The target is a polymorphic toxin type 50 domain-containing protein from Bacillota; the binder is a nanobody.

Target sequence: MLTGDADKLLDEFAATGTKVSEYKERVDFGQCIGKFYNIKTGLYEETTMGMITYGKNGAHIIPSNPNVY

Starting nanobody, the first reference: QVKLQESGGGLVQPGGSLRLSCASSVPLSSIRLYGWYRQAPGKQRELVAGINSYGRTNYADSVKGRFTISRDDAKNTVFLQMNSLTTEDTAVYYCNARDVEYGRLVDYWGQGTQVTVSS

In silico complex, binder last:
Amino acid sequence: MLTGDADKLLDEFAATGTKVSEYKERVDFGQCIGKFYNIKTGLYEETTMGMITYGKNGAHIIPSNPNVY
Amino acid sequence: QVKLQESGGGLVQPGGSLRLSCASSVPLSSIRLYGWYRQAPGKQRELVAGINSYGRTNYADSVKGRFTISRDDAKNTVFLQMNSLTTEDTAVYYCNARDVEYGRLVDYWGQGTQVTVSS
């Protein structure tokens, strides 16, 4: 659940993360970008980590678990 | 395409310094991220440092405080200043440019420059 300005985050951080595939990268944005659902705790928790996914309709940011990857 | 040419590698004693340069065939501002990677014999290529078009930098833990990445947009050149070198820094160092092209992450690589730290 992204809470930041996605266009501004993408402008600064796109292509700067750890490449997962040619269509995905894992990025530490260094600031809280929203919450992820932690299946181990059953809670939505704040994170600075996100997955950027790329496709023909542009890029998307999904806040992700900081303790995985 | 983006062409990258490294220079400045060589032989240096432990505790010494080297400065690597990477000339880019395109303006630095046209690429989202420039970086330096290294690969030692028997090891996987690893990120050393990166710098984006906003000047934000990131470093591998093993080089923090010793290495500094910088860029000179007027010269289309990215630099890696390497201080307090140890034998563990011996590797081929590669310049990298990364961007998003046609909905994909794309990497361009230089040919590499050898850095050897030996007494």
């Amino acid at each position: 659940m992204l809470t930041g300005d996605a266009d501004k985050l993408l402008d600064e951080f796109a292509a700067t993360g750890t490449k997962v595939s040619e269509y995905k990268e894992r990025v530490d944005f260094g600031q809280c970008i929203g919450k992820f659902y932690n299946i181990k705790t059953g809670l939505y928790e704040e994170t600075t980590m996100g997955m950027i996914t790329y496709g023909k309709n542009g890029a998307h940011i999904i806040p992700s678990n900081p303790n995985v990857y | 395409q983006v062409k990258l040419q490294e220079s400045g590698g060589g032989l240096v004693q432990p505790g010494g310094s080297l400065r690597l340069s990477c000339a880019s065939s395109v303006p630095l501002s046209s690429i989202r991220l420039y970086g330096w990677y290294r690969q030692a014999p028997g090891k996987q290529r690893e990120l050393v440092a990166g710098i984006n078009s906003y000047g934000r930098t990131n470093y591998a833990d093993s080089v923090k405080g010793r290495f500094t990445i910088s860029r000179d947009d007027a010269k289309n050149t990215v630099f890696l200043q390497m201080n307090s070198l140890t034998t563990e820094d011996t590797a081929v160092y590669y310049c990298n440019a990364r961007d998003v092209e046609y909905g994909r992450l794309v990497d361009y690589w230089g040919q590499g420059t050898q850095v050897t730290v030996s007494s």

Residues are numbered sequentially along each chain. Nobody measured binding here: the structures and the effects described below are all computed by a structure prediction model.

### Variant 1: D99F + G103F

In this model, D99F + G103F appeared to leave the binder much worse at binding the target, so the reference was unchanged. Both positions are in CDR3. In the reference, Asp99 only grazed target Ala15, and Gly103 lay lightly against target Tyr23, Tyr54 and Gly55. Neither new Phe was placed with confidence. Two bulky aromatic rings may have been too large for places where small residues had made only light contact, but the pair was tested together, so the loss cannot be assigned to either one.

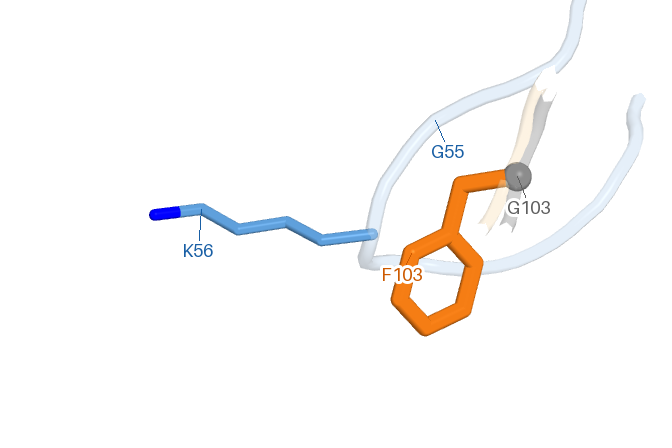
Close-up of G103F, with the old side chain in gray, the new one in orange, and target residues Gly55 and Lys56 in blue. In every panel, a dashed line is a polar contact in that particular model; some don't hold up in repeat predictions, and the text doesn't count them.

### Variant 2: L105N

In the L105N variant, the predicted bond with the target was far weaker than in the reference, which stayed in place. Leu105, in CDR3, packed against target Ala15, Lys19, Glu22, Glu25 and Tyr54, while its backbone hydrogen-bonded with the backbone of Glu22. The model gave no reliable placement for Asn105. Asn is polar where Leu is greasy, so it probably gave up much of the favorable packing at this crowded spot.

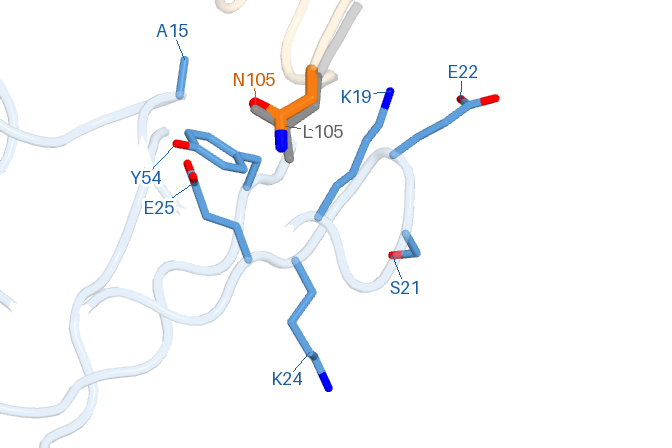
Close-up of L105N, with target residues including Ala15, Lys19, Glu22, Glu25 and Tyr54.

### Variant 3: V100L

Should the binder carry V100L, its affinity for the target was predicted to hold steady, and the reference was kept. Val100 is a CDR3 residue that rested against target Tyr54, and Leu100 did the same. Both side chains are hydrophobic and similar in size, which probably explains why the exchange made so little difference.

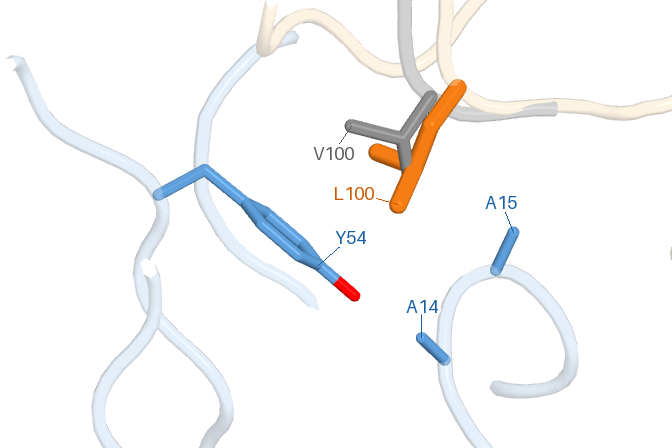
Close-up of V100L, with target residues Ala14, Ala15 and Tyr54.

### Variant 4: R98Q

In this model, R98Q appeared to leave the binder worse at binding the target, and the substitution was dropped. Arg98, in CDR3, packed against target Ala15 and Lys19, and its side chain hydrogen-bonded to the backbone of target Gly17. Gln98 had no dependable position. Gln is polar too, but it is shorter and has a smaller head group, so it may not have been able to cover the same contacts.

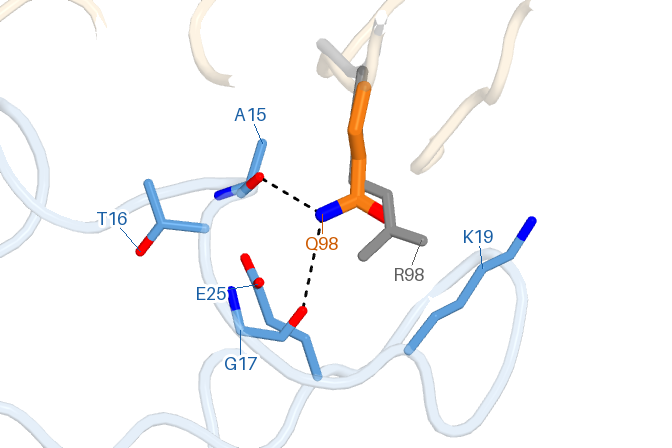
Close-up of R98Q, with target residues Ala15, Thr16, Gly17, Lys19 and Glu25.

### Variant 5: L105V

In the L105V variant, the modelled bond with the target was far weaker than in the reference, which again stood. The position is the CDR3 residue from variant 2, with the same packing against five target residues and the same backbone pairing with Glu22. Val105 could not be placed confidently. Val is hydrophobic like Leu but smaller, so greasiness alone was apparently not enough; the full size of Leu seems to matter as well.

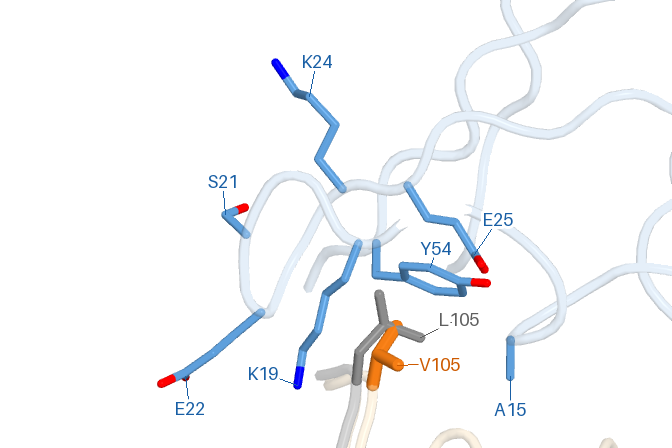
Close-up of L105V, with target residues including Ala15, Lys19, Glu22, Glu25 and Tyr54.

### Variant 6: N58K

Should the binder carry N58K, its affinity for the target was predicted to rise, and the substitution was carried into a new reference. Asn58, in CDR2, had no steady contact with the target. The side chain of Lys58 hydrogen-bonded to the backbone of target Thr16 and Gly17. Lys is longer than Asn, which probably let it reach a stretch of backbone that Asn had left alone.

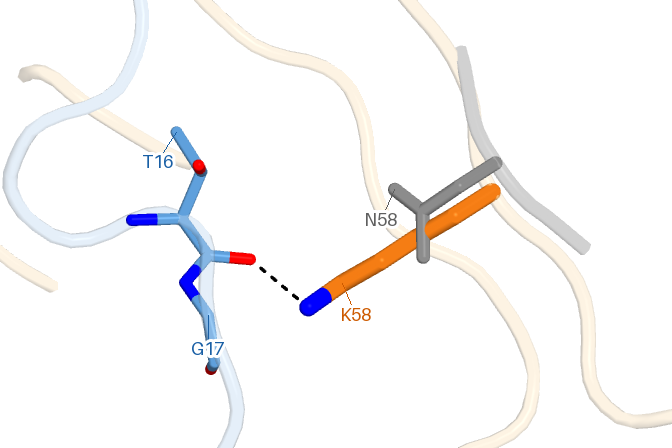
Close-up of N58K, with target residues Thr16 and Gly17.

### Variant 7: N52T + Y102G

In this model, N52T + Y102G appeared to leave the binder better at binding the target, and both substitutions joined Lys58 in the reference. In CDR2, the side chain of Asn52 had hydrogen-bonded to the backbone of target Glu12; Thr52 gave that up and packed against target Thr16. Tyr102, in CDR3, had no steady target contact, and neither did Gly102. Nearby, the binder's Arg56 gained a hydrogen bond to Thr16. That gain may have helped, but the contacts do not show how much each substitution contributed.

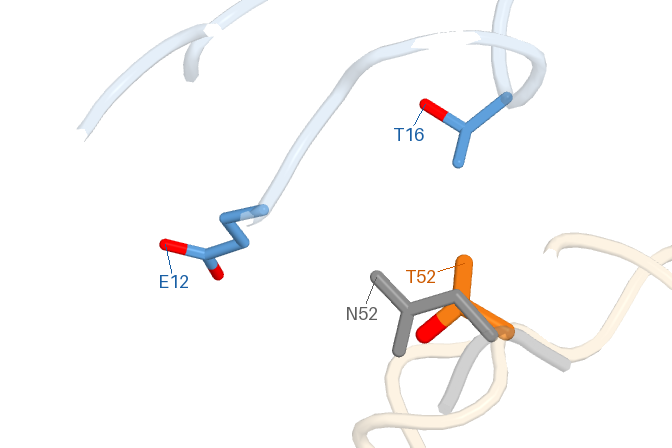
Close-up of N52T, with target residues Glu12 and Thr16.

### Variant 8: K58N + V100Y

In the K58N + V100Y variant, the predicted bond with the target was far weaker than in the reference, so neither substitution was kept. K58N restored the original CDR2 residue and lost the hydrogen bonds to the backbone of target Thr16 and Gly17. In CDR3, Tyr100 kept the packing on target Tyr54 and added Ala14. Losing the Lys58 contacts fits the decline, though the bulkier Tyr100 may also have cost something despite its extra contact.

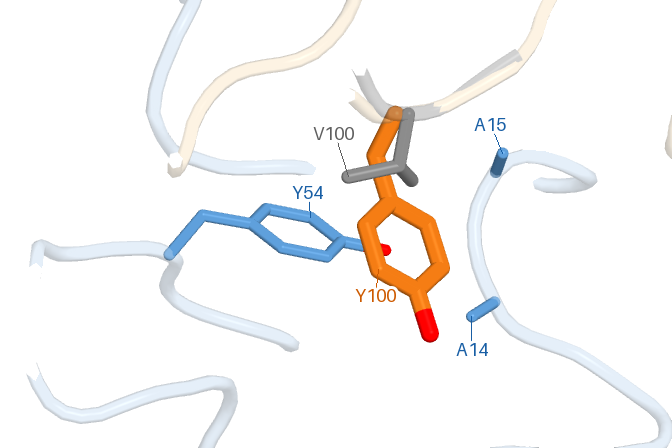
Close-up of V100Y, with target residues Ala14, Ala15 and Tyr54.

### Variant 9: R32Y + R98A

Should the binder carry R32Y + R98A, its affinity for the target was predicted to fall sharply, and the reference stayed as it was. Arg32, in CDR1, hydrogen-bonded through its side chain to the backbone of target Asp11 and packed against Ala14 and Ala15. Arg98 held its CDR3 contacts with Ala15, Gly17 and Lys19. Neither replacement settled into a trustworthy position. Two long, charged side chains were lost at once, so their shares of the damage cannot be separated.

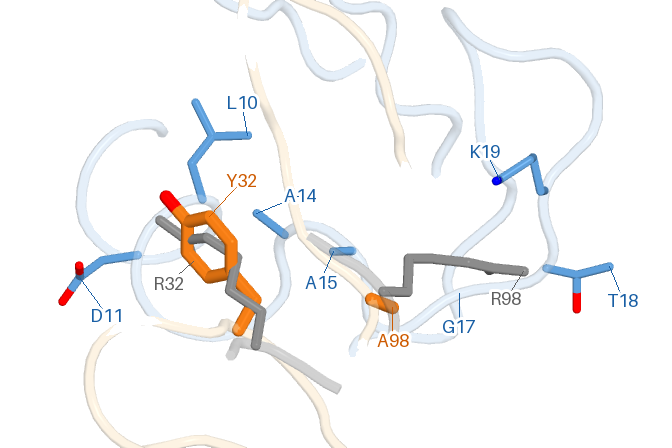
Close-up of R32Y + R98A, with target residues including Asp11, Ala14, Ala15, Gly17 and Lys19.

### Variant 10: T52N + R98K

In this model, T52N + R98K appeared to leave the binder much worse at binding the target, and it was set aside. Asn52 recovered its hydrogen bond to the backbone of target Glu12 but lost the packing on Thr16, and Arg56 lost its hydrogen bond to Thr16. Lys98 was left with only a faint contact with Ala15. Lys matches Arg in charge but has a smaller head group with fewer hydrogen-bonding groups, so charge alone may not suffice at 98. The T52N change could also have contributed.

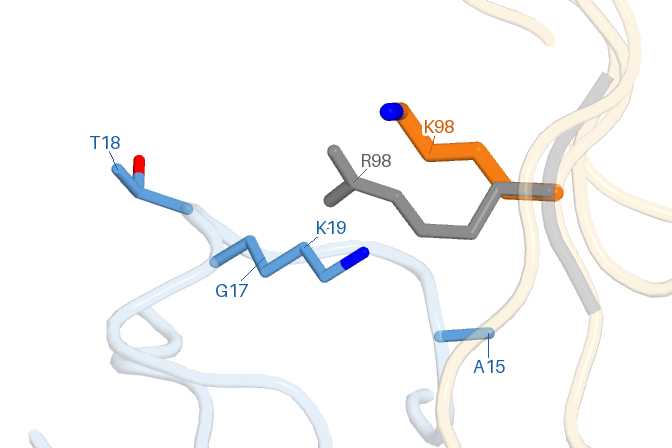
Close-up of R98K, with target residues Ala15, Gly17, Thr18 and Lys19.

### Variant 11: L33Y + R56L

In the L33Y + R56L variant, the expected bond with the target was far weaker than in the reference, which remained. Leu33, in CDR1, packed against target Thr16. Arg56, in CDR2, formed a salt bridge with target Glu12, packed on Phe13 and hydrogen-bonded to Thr16. Neither new side chain had a clear position. Leu56 has no charge with which to pair with Glu12, a likely part of the loss, but the effect of Tyr33 was not isolated.

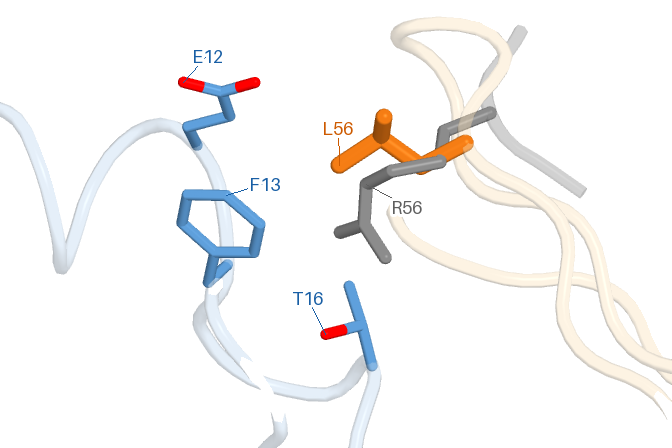
Close-up of R56L, with target residues Glu12, Phe13 and Thr16.

### Variant 12: R32V + V100E

Should the binder carry R32V + V100E, its affinity for the target was predicted to fall sharply, and the reference did not change. Val32 replaced the CDR1 Arg that had touched target Asp11, Ala14 and Ala15, while Glu100 replaced the CDR3 Val beside Tyr54. The model was unsure where either belonged. One substitution removed a charge and the other put one where a hydrophobic residue had packed; either could have done harm.

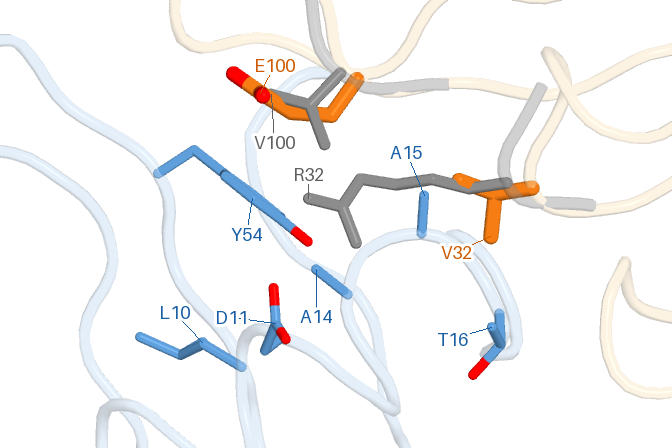
Close-up of R32V + V100E, with target residues including Asp11, Ala14, Ala15 and Tyr54.

### Variant 13: R56K + R98N

In this model, R56K + R98N appeared to leave the binder much worse at binding the target, so both Arg residues were retained. Lys56 lost the salt bridge with target Glu12 and made only slight contact with Phe13, Asp28 and Phe29. Asn98 hydrogen-bonded to the backbone of Ala15 but lost the packing on Ala15 and Lys19 and the link to Gly17. The shorter Asn probably covered less of the surface, but this pair does not show which position mattered more.

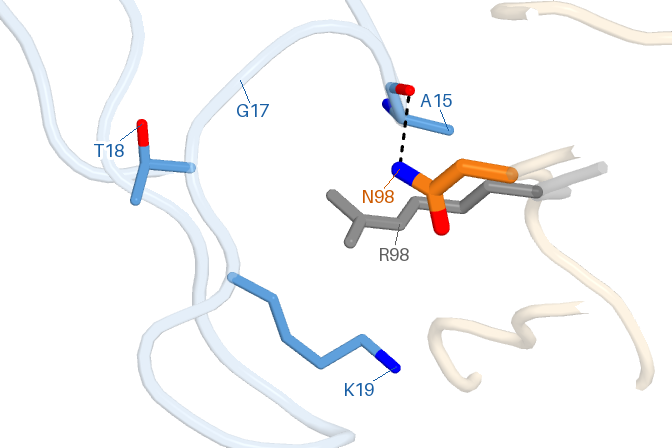
Close-up of R98N, with target residues Ala15, Gly17, Thr18 and Lys19.

### Variant 14: L33F + S53K

In the L33F + S53K variant, the predicted bond with the target was stronger than in the reference, and both substitutions were carried forward. Phe33, in CDR1, still packed against target Thr16. Ser53, in CDR2, had no steady contact; Lys53 came lightly against Asp11. Arg56 lost its hydrogen bond to Thr16. The larger Phe surface and the opposite charges of Lys53 and Asp11 may both have helped, but they were not tested apart.

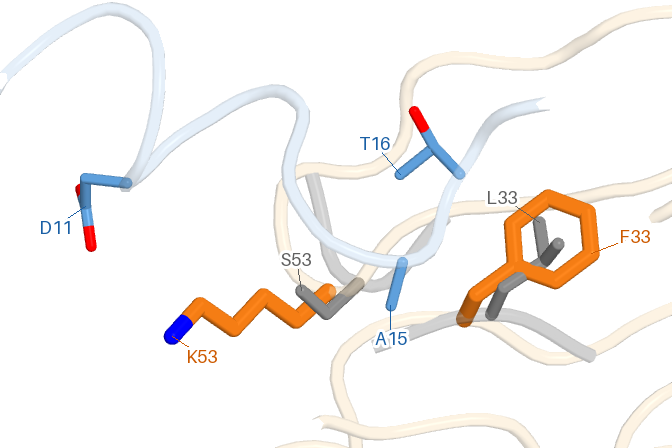
Close-up of L33F + S53K, with target residues Asp11, Ala15 and Thr16.

### Variant 15: R32F + L105N

Should the binder carry R32F + L105N, its affinity for the target was predicted to fall sharply, leaving the reference intact. Phe32 replaced the Arg near target Asp11, and Asn105 again replaced the Leu packed among Ala15, Lys19, Glu22, Glu25 and Tyr54. Neither was positioned with confidence. L105N had been costly by itself in an earlier reference, so it probably accounts for at least part of this fall; the share due to R32F is unknown.

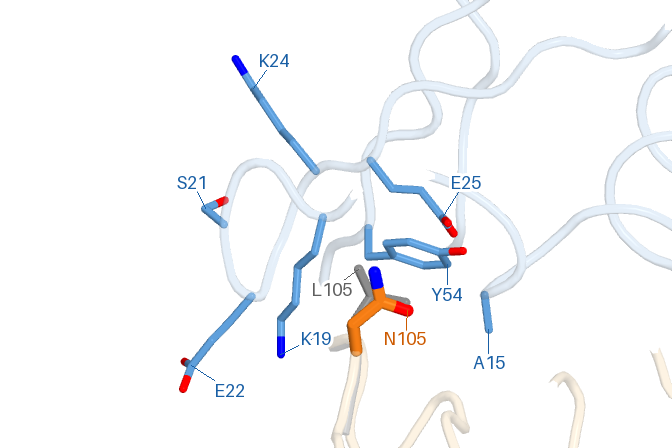
Close-up of L105N, with target residues including Ala15, Lys19, Glu22, Glu25 and Tyr54.

### Variant 16: R32T

In this model, R32T appeared to leave the binder much worse at binding the target, and Arg32 was kept. Thr32 still packed on target Ala15 but lost the contact with Ala14 and the hydrogen bond to the backbone of Asp11. The binder's Tyr54 also stopped packing on target Glu12. Here position 32 was changed alone. Thr is short and uncharged, so it probably could not replace Arg's reach or its positive charge near the acidic Asp11.

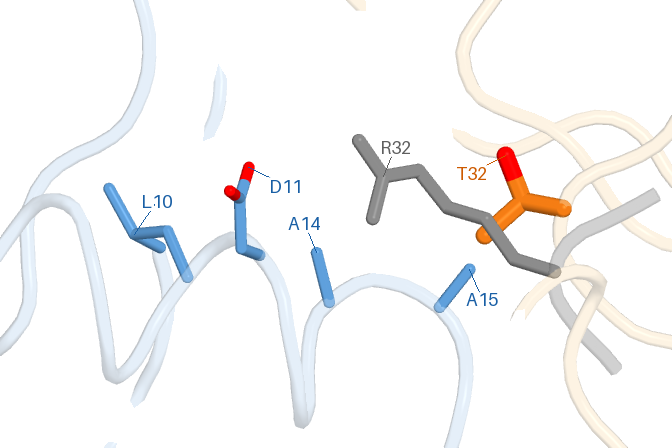
Close-up of R32T, with target residues Leu10, Asp11, Ala14 and Ala15.

### Variant 17: R32K + T52S

In the R32K + T52S variant, the modelled bond with the target was about as strong as in the reference, which was left unchanged. Lys32 kept the packing on target Ala14 and Ala15 without the hydrogen bond to Asp11. Ser52 touched Thr16 only lightly, while Phe33 gained packing on Ala15. Lys is long and positively charged like Arg, which may be why it was tolerated.

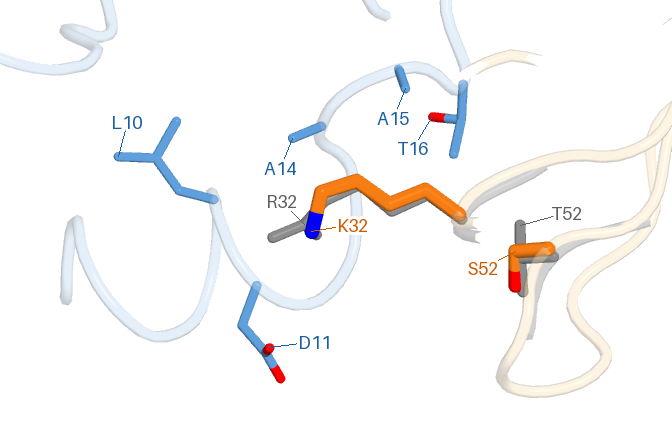
Close-up of R32K + T52S, with target residues Leu10, Asp11, Ala14, Ala15 and Thr16.

### What this target wants from a binder

The best design overall was the reference formed at variant 14, carrying L33F, N52T, S53K, N58K and Y102G. It was predicted to bind far better than the starting nanobody, with moderate confidence in its interface.

Final design: QVKLQESGGGLVQPGGSLRLSCASSVPLSSIRFYGWYRQAPGKQRELVAGITKYGRTKYADSVKGRFTISRDDAKNTVFLQMNSLTTEDTAVYYCNARDVEGGRLVDYWGQGTQVTVSS

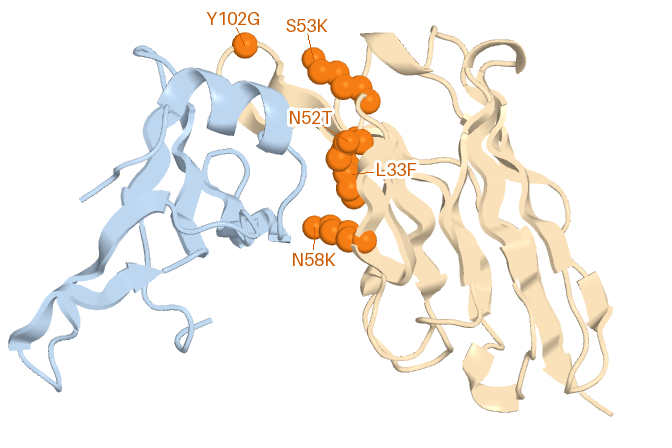
The whole final complex, with the target in pale blue, the binder in pale orange, and the side chains that differ from the start as orange spheres.

The predictions favor a hydrophobic core in CDR3. Position 105 needs Leu: polar Asn and smaller Val were each much worse alone. Position 100 accepts Val or Leu against target Tyr54; Tyr and Glu appeared only in losing pairs, so they are best treated with caution.

Around that core, long, positively charged side chains are favored. Position 32 suits Arg, and Lys seems acceptable, while Thr was costly alone. Position 98 favors Arg: Gln was worse alone, and Ala, Lys and Asn all featured in losing pairs. Arg56 faces target Glu12 and Phe13, and both of its replacements came in losing pairs. Lys58 has the clearest support among the gains, because it helped alone by reaching the backbone near target Thr16.

Phe33 and Thr52 both pack on Thr16, but each arrived with a partner, so their individual value is uncertain. The same doubt applies to Lys53 and Gly102. The binder's Tyr54, Arg104 and Asp107 also contact the target, through Asp11 and Glu12, Glu22 and Tyr23, and Lys19 respectively; they were never varied, so keeping them is the cautious choice. Finally, the predictions advise against placing Phe at 99 and 103 together.